The target was Coil containing protein.

Target sequence: MSNPSINPINHYQNQVKKVHEMVESVGFTLDEICTNEWENTYQILDGEEVIFSTKAITITSARPQIRAFVEGYKYRDKEAWKI

Starting nanobody (VHH), numbered sequentially along the chain: QVQLQESGGGLVQPGGSLRLSCAASGSIDSIISMGWYRQDPGKGRELVALINSSGNTIYAGSVKGRFTISRDNAKNTVYLEMSSLKPEDTAVYYCNAYIIRGGDRVGKFWGQGTQVTVSS

Predicted starting complex, target first:
């Protein structure tokens, strides 16, 4: 059995993990706060400090904004090391 | 629900070693990451070390080379091996986990904290 059907729950959990790992790769963590039944707030934290916040229906719909923040942080961090 | 059980804290002399353990139990579909934070009185918690489900690790600069985080996935347990301990490592250490429960939501969980005291 080399290619079984994708289980939608396993696929979603893998996407959740990938977004968390992206944030964690730069030393931060990601919180999900349920705002209402149609909206969540996604927060990136440095320790206990919220350093970015965005709203989306799901983590996968929040991913482009989260990626933009993480890539922007990486760019600024590299520039901060140049004298 | 989900509980994080910490153990292994205590009093140690400078240069000594300790091993912290944290086991997650309860309603767990999948663990995204587990880690350790520490806190001085009157301050926020700072990240010490984190290990995610892919096995990648992150360390605070102040502990890199002295502390090692590892996991036992079969037991949903994370360990922090602390060596070359310094008085400035004195803090309450909290286990932290991001866990998927019920298939669709990520919860953030904390242990009760364990005291580590490095005293000359």
């Amino acid at each position: 059995m080399s290619n079984p059907s994708i289980n939608p729950i396993n696929h979603y959990q893998n996407q959740v993990k990938k977004v968390h790992e992206m944030v964690e790769s730069v030393g931060f963590t990601l919180d999900e706060i349920c705002t209402n039944e149609w909206e969540n707030t996604y927060q990136i934290l440095d320790g206990e400090e919220v350093i970015f916040s965005t709203k989306a229906i799901t983590i996968t719909s929040a991913r482009p904004q989260i990626r933009a923040f993480v890539e922007g942080y990486k760019y600024r961090d590299k520039e901060a090391w140049k004298i | 629900q989900v509980q994080l059980q910490e153990s292994g804290g205590g009093l140690v002399q400078p240069g000594g070693s300790l091993r912290l353990s944290c086991a997650a139990s309860g309603s767990i579909d999948s663990i995204i990451s587990m880690g350790w934070y520490r806190q001085d009185p009157g301050k926020g918690r700072e990240l010490v070390a984190l290990i995610n489900s892919s096995g990648n690790t992150i360390y605070a600069g102040s502990v890199k080379g002295r502390f090692t985080i590892s996991r036992d996935n079969a037991k949903n347990t994370v360990y922090l091996e602390m060596s070359s301990l310094k008085p400035e490592d004195t803090a309450v250490y909290y286990c932290n986990a991001y866990i998927i429960r019920g298939g669709d939501r990520v919860g953030k969980f904390w242990g009760q904290g364990t005291q580590v005291t490095v005293s000359s």

Nothing was tested in the laboratory, and every structure and effect on binding is a model's prediction.

## Step 1: D104N + V106P

For the binder carrying D104N + V106P, predicted association with the target was strongly disfavored relative to the starting design. Both edits lay in CDR3, where D104 had grazed target Y12 and V106 had rested against target H20. The variant had no reliable bound pose. Proline restricts the backbone and may have distorted the loop, but the two edits could not be separated. The starting design remained the current lead.

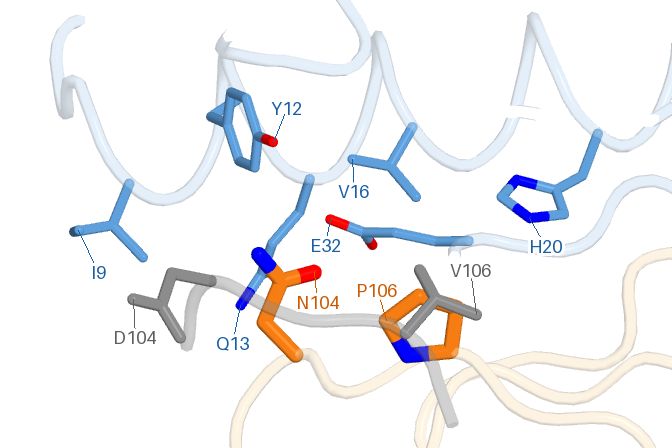
D104N + V106P near target Y12, H20 and their neighbors, with old side chains in gray, new ones in orange and target residues in blue. These views use one predicted model apiece and draw its polar contacts as dashes; a bond that most other predictions lack is treated as absent in the text.

## Step 2: S33D + I58K

The predicted effect of S33D + I58K was a much looser hold on the target. In CDR1, S33 had hydrogen-bonded to target E24, while I58 in CDR2 had lain against target S25 and G27. No dependable pose emerged, and the pair was dropped. An aspartate facing a glutamate may have replaced attraction with repulsion, although the lysine could also have contributed.

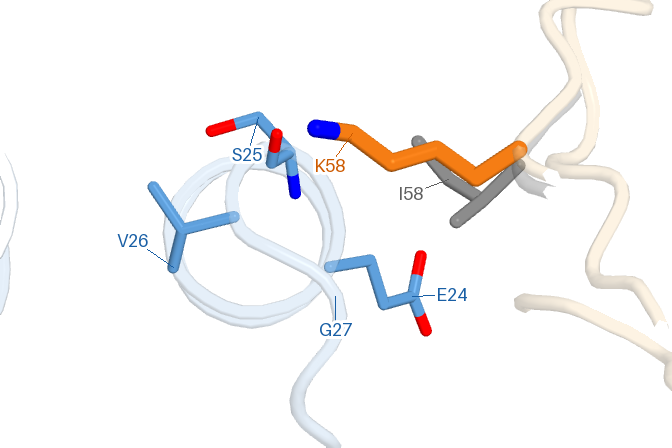
I58K, laid onto the earlier design's pose, beside target E24, S25, V26 and G27.

## Step 3: D104T

The D104T variant showed improved predicted binding. Where the CDR3 aspartate had only brushed target Y12, threonine packed against it. A neutral side chain bearing a methyl group probably suited the aromatic neighbor better than a carboxylate, which is costly to strip of water. This variant became the current lead.

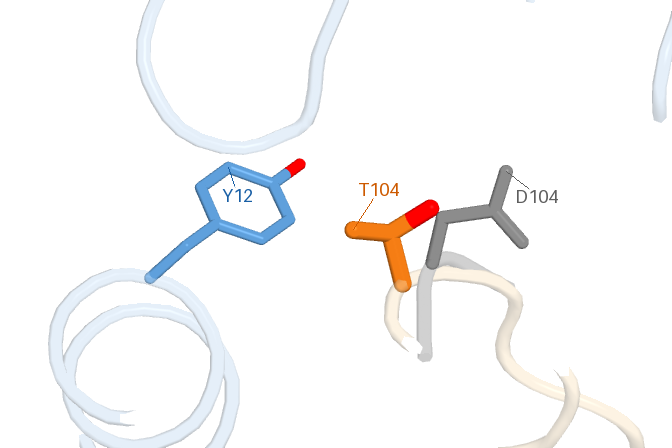
D104T beside target Y12.

## Step 4: S54D + I100P

The S54D + I100P variant was expected to bind far more weakly than the current lead. S54 in CDR2 had hydrogen-bonded to target E21, and I100 in CDR3 had leaned on Q13 and V16 of the target helix. The model could not place the variant with confidence. Repulsion from E21 and a proline-distorted CDR3 were both plausible causes, and neither edit was kept.

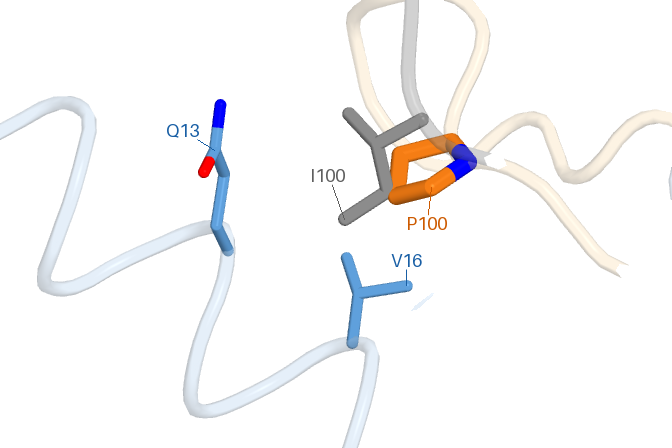
I100P, laid onto the earlier design's pose, beside target Q13 and V16.

## Step 5: D29G

With D29G, modelled association was strongly disfavored relative to the current lead. The CDR1 aspartate had made only marginal contact with target Q13, yet the variant had no trustworthy pose. That contact did not explain so large a loss; glycine may instead have made the loop too flexible. D29 was retained.

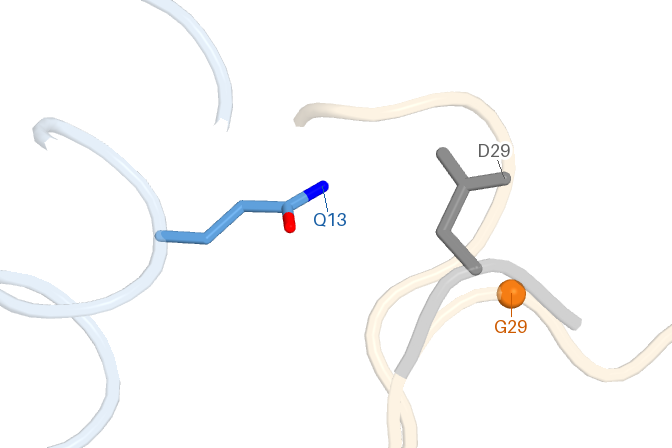
D29G beside target Q13.

## Step 6: V106D

V106D loosened the binder's predicted hold considerably. In the current lead, this CDR3 valine had lightly touched target V16, H20 and E32, and with aspartate no convincing complex formed in the model. A negative charge between a hydrophobic side chain and a glutamate was probably unwelcome, even at a position that had made little contact. The edit was discarded.

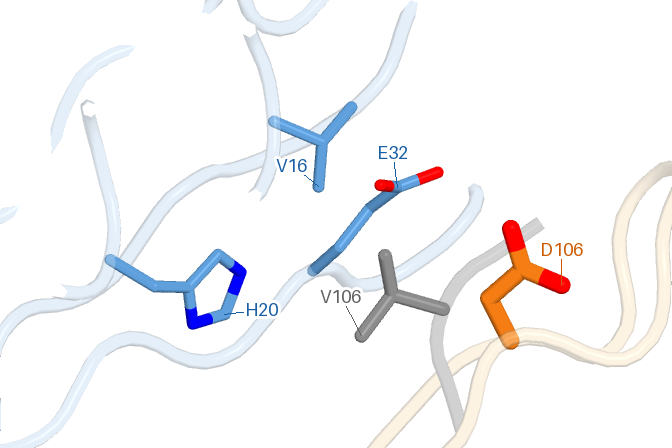
V106D, laid onto the earlier design's pose, among target V16, H20 and E32.

## Step 7: L50F + R105G

The L50F + R105G variant showed reduced binding in the prediction. In CDR2, phenylalanine kept the leucine's packing on target E24 and also reached target T29. In CDR3, glycine gave up the arginine's faint contact with target C34. Farther away, framework R45 lost a backbone hydrogen bond to target E48. The added contact thus brought no net gain, though neither edit could be blamed individually, and both were set aside.

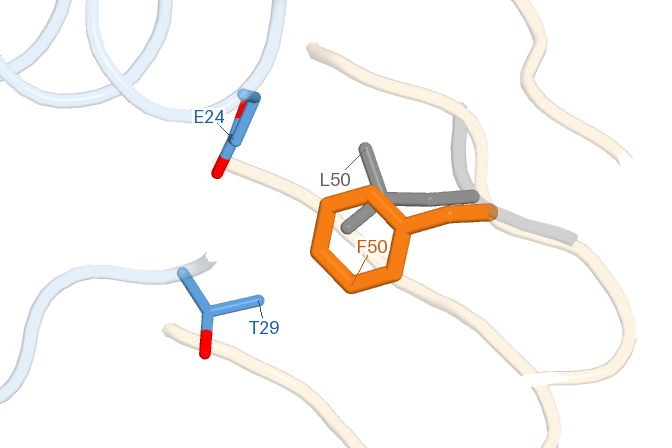
L50F beside target E24 and T29.

## Step 8: Y98R + I100F

The Y98R + I100F variant was expected to bind more strongly than the current lead. In CDR3, Y98 had lain along the target strand from T29 to D31, hydrogen-bonding to T29 and D31. Arginine kept the packing and hydrogen bond at T29, bonded to the backbone of target L30 and formed a salt bridge with D31. F100 extended the isoleucine's coverage of target Q13 and V16 to K17.

Elsewhere, binder D29 and S30 gained hydrogen bonds to target Q13, and framework Y37 settled against target G47. Binder S33 and S53 lost their bonds to target E24 and E21, respectively. A positive charge at the acidic strand and a broad ring on the helix both seemed apt, but this step could not divide the credit. Both edits entered the current lead.

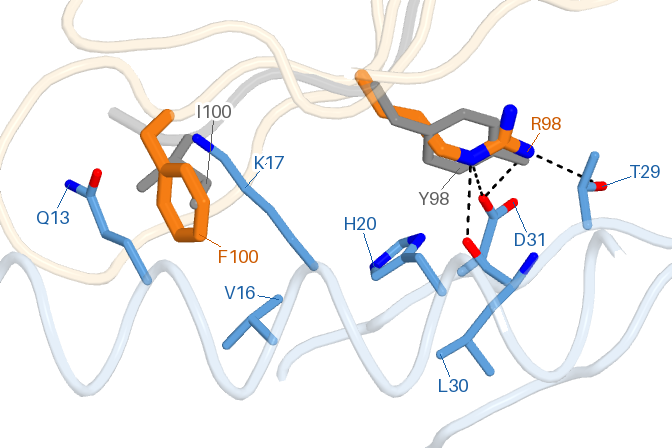
Y98R + I100F with target Q13, V16, K17, H20, T29, L30 and D31.

## Step 9: I58E

For the binder carrying I58E, computed association was on par with the current lead. The CDR2 glutamate packed against target E24 as isoleucine had, and binder R105 gained a hydrogen bond to target N40. The position may have been exposed enough for the carboxylate to stay in water despite the nearby acid. With no clear gain, I58 stayed.

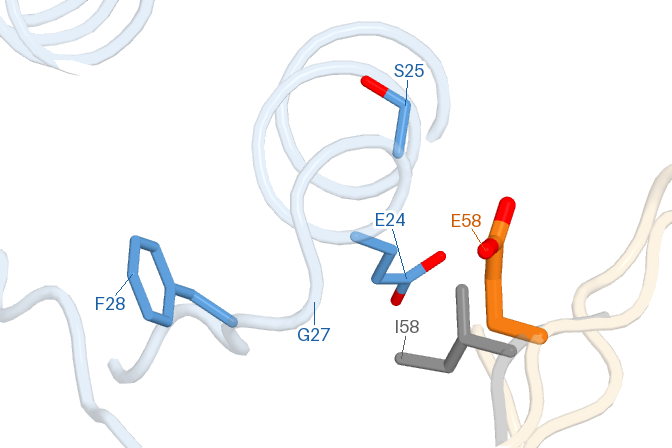
I58E beside target E24, S25, G27 and F28.

## Step 10: F100N

F100N made the modelled hold on the target far looser. The CDR3 phenylalanine had covered target Q13, V16 and K17, whereas the asparagine variant could not be positioned reliably. A small polar amide presumably could not replace a ring lying on valine and on the aliphatic stems of glutamine and lysine. F100 was kept.

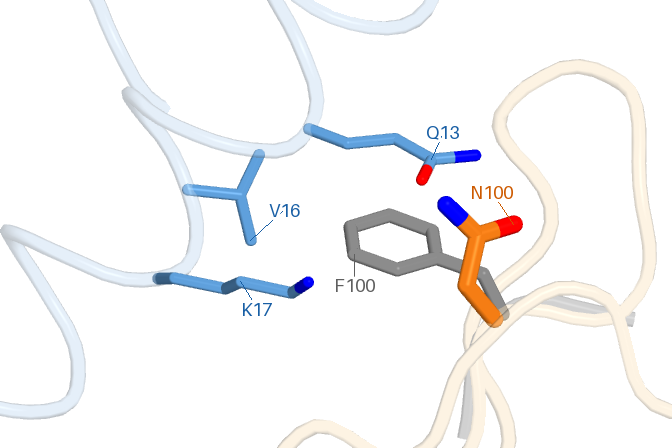
F100N, laid onto the earlier design's pose, beside target Q13, V16 and K17.

## Step 11: S54R + F100Y

The S54R + F100Y variant showed greatly reduced predicted binding. The edits replaced the CDR2 serine bonded to target E21 and added a hydroxyl to the CDR3 ring on the target helix. No credible pose resulted. Arginine might have been too bulky despite its complementary charge, or the hydroxyl might have found no room. The cause remained open, and the current lead stood.

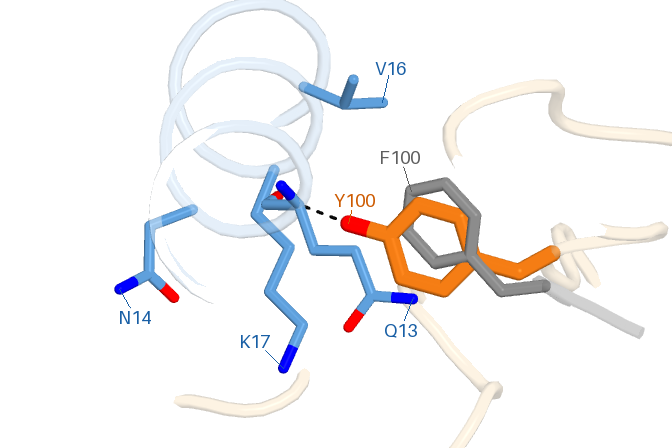
F100Y beside target Q13, N14, V16 and K17.

## Step 12: F100V

The F100V variant was expected to bind much more weakly than the current lead. Valine preserved the nonpolar character of this CDR3 position, yet the pose became uncertain. It was probably too short to span target Q13, V16 and K17, which suggested that the site needed size as well as hydrophobicity. The edit was not adopted.

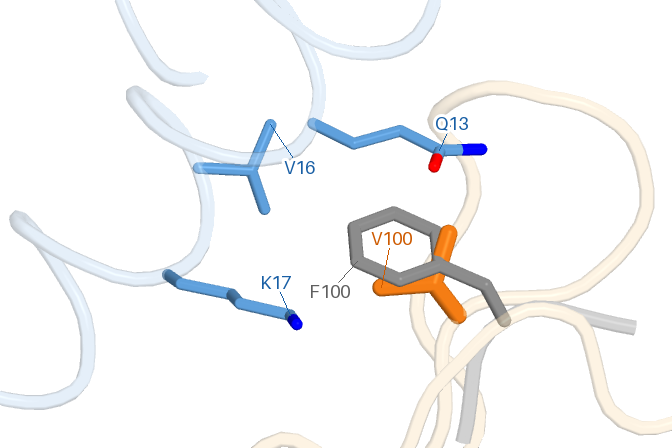
F100V beside target Q13, V16 and K17.

## Step 13: L50Q + S53R

With L50Q + S53R in CDR2, predicted association was heavily disfavored. L50 had packed on target E24, but glutamine only skimmed E24 and T29. R53 still lay against target K17, as serine had, but now brought like charges together. Binder S30 lost its hydrogen bond to target Q13, and binder R45 its backbone bonds to target E48. Poorer packing and repulsion may both have shifted the binder, and the pair was rejected.

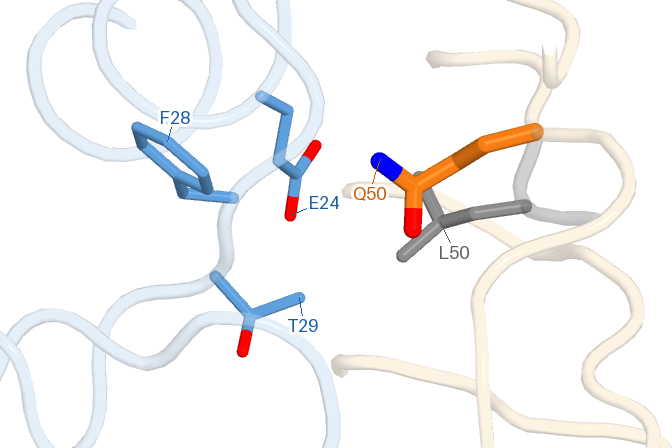
L50Q beside target E24, F28 and T29.

## Step 14: R105N

R105N left the computed hold about the same. The CDR3 arginine had only grazed target C34, and asparagine found no lasting partner, while binder S30 gained a hydrogen bond to target K17. Although R105 had formed a salt bridge with target E32 in the starting design, it appeared to contribute little in this background. The current lead was unchanged.

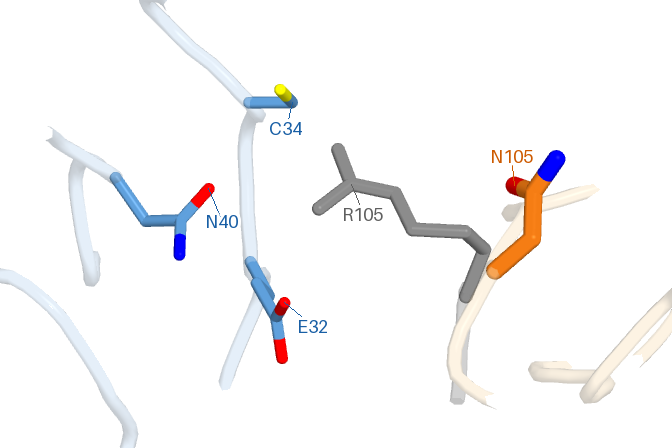
R105N near target E32, C34 and N40.

## Step 15: K108Q

The K108Q variant showed reduced modelled binding. The CDR3 lysine had packed against target D31 and formed a salt bridge with it, whereas glutamine offered only a hydrogen bond. Binder R98 also lost its hydrogen bond to target T29, Y37 its packing on target G47, and R45 a backbone bond to target E48. The charge pair probably helped seat this whole side of the interface, and K108 stayed.

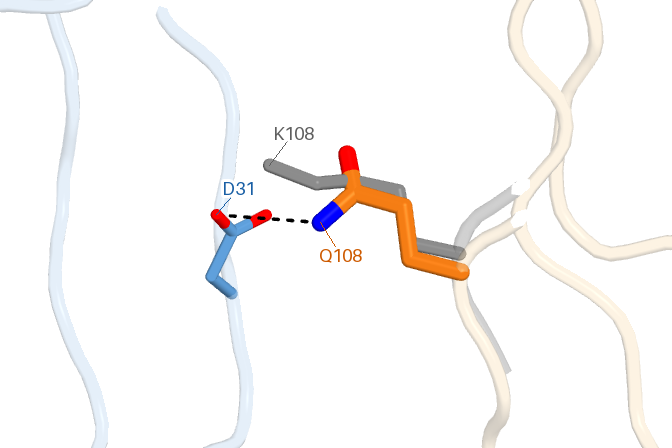
K108Q beside target D31.

## Step 16: R98L

The R98L variant was expected to bind far more weakly than the current lead. Leucine lay against target H20 and made none of the arginine's contacts with target T29, L30 and D31. Binder Y37 lost its contact with target G47, and binder N52 its hydrogen bond to target E24. Since tyrosine and arginine had both bonded to the strand, this CDR3 position seemed to need reach and a hydrogen-bond donor. R98 was retained.

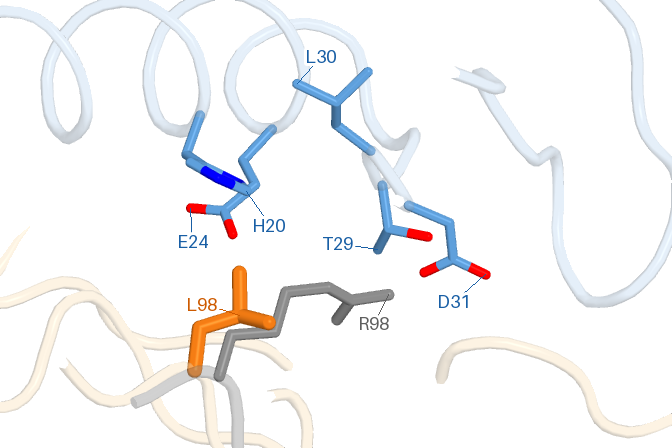
R98L among target H20, E24, T29, L30 and D31.

## Step 17: F100L

For the binder carrying F100L, predicted association was disfavored relative to the current lead. Leucine kept the CDR3 contact with target Q13 but not those with V16 and K17. Binder S30 and I32 gained contacts with target K17, while binder D29 and S30 lost their bonds to Q13 and R45 a backbone bond to target E48. The loss was milder than with valine or asparagine, consistent with a preference for a large nonpolar surface. Phenylalanine remained.

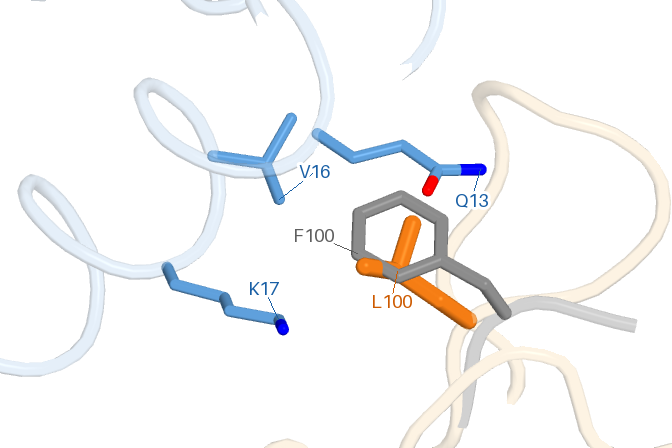
F100L beside target Q13, V16 and K17.

## Step 18: S33V + L50E

S33V + L50E sharply loosened the predicted hold. Both positions faced target E24, which S33 in CDR1 had touched lightly and L50 in CDR2 had packed against. The variant had no well-defined pose and was dropped. Glutamate pressed against glutamate was a likely cause, but the valine's share could not be determined.

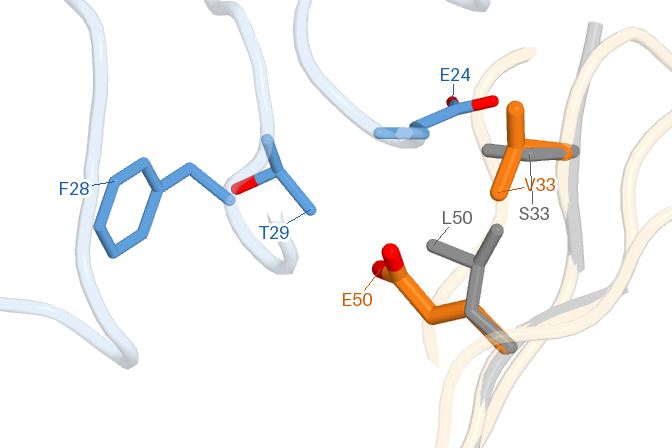
S33V + L50E, laid onto the earlier design's pose, near target E24, F28 and T29.

## Step 19: G102D + V106Y

The G102D + V106Y variant showed improved computed binding. In CDR3, V106 had only skirted target V16 and E32, whereas tyrosine packed on target D31 and E32 and hydrogen-bonded to D31. Neither glycine nor aspartate at binder position 102 made steady contact. Binder I32 gained packing on target K17, while binder R98 lost its salt bridge with D31 and binder D29 its bond to target Q13.

A neutral ring with a hydroxyl donor plausibly suited the acidic patch, but D102 might also have helped by shaping the loop. Both edits were carried forward.

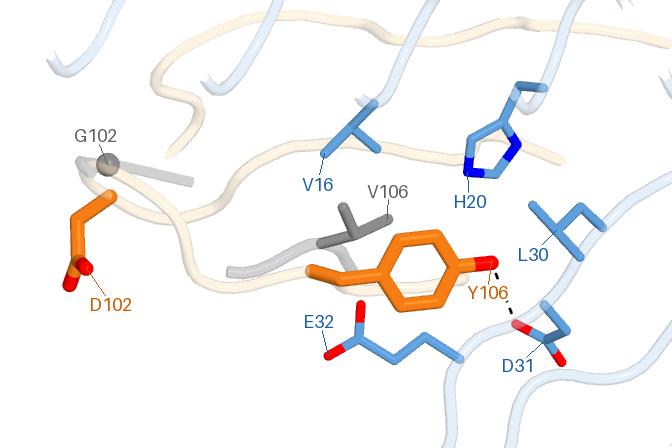
G102D + V106Y with target V16, H20, L30, D31 and E32.

## The resulting design

The best design overall carried Y98R + I100F + G102D + D104T + V106Y, all in CDR3. It was predicted to bind far better than the starting nanobody, and its interface was modelled with confidence.

Final sequence: QVQLQESGGGLVQPGGSLRLSCAASGSIDSIISMGWYRQDPGKGRELVALINSSGNTIYAGSVKGRFTISRDNAKNTVYLEMSSLKPEDTAVYYCNARIFRDGTRYGKFWGQGTQVTVSS

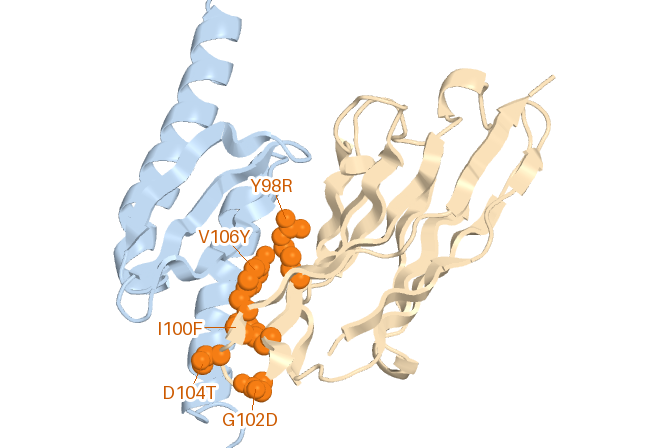
The whole final complex, with the target in pale blue, the binder in pale orange and side chains that differ from the start as orange spheres.

## What the target wanted

On the target helix, the predictions favored a large nonpolar ring at binder position 100, against Q13 and V16, and a neutral threonine at 104, against Y12. Along the target strand from T29 to E32, they favored a long hydrogen-bond donor at 98 and a positive charge at 108 to pair with D31. Tyrosine at 106 also fitted there, although it was tried only together with D102.

The favored design also kept L50, N52 and S54 against target E21 and E24, S30 and I32 on the helix, and framework Y37 and R45 against target G47 and E48. Binder positions 58 and 105 each tolerated a substitution with little predicted effect.

The predictions disfavored smaller side chains at binder position 100, leucine at 98, loss of the charge at 108, aspartate at 106 and glycine at 29. Paired edits gave less certain warnings against proline in CDR3, acids at 33, 50 or 54 facing the target's glutamates, and a positive charge at 53 beside target K17.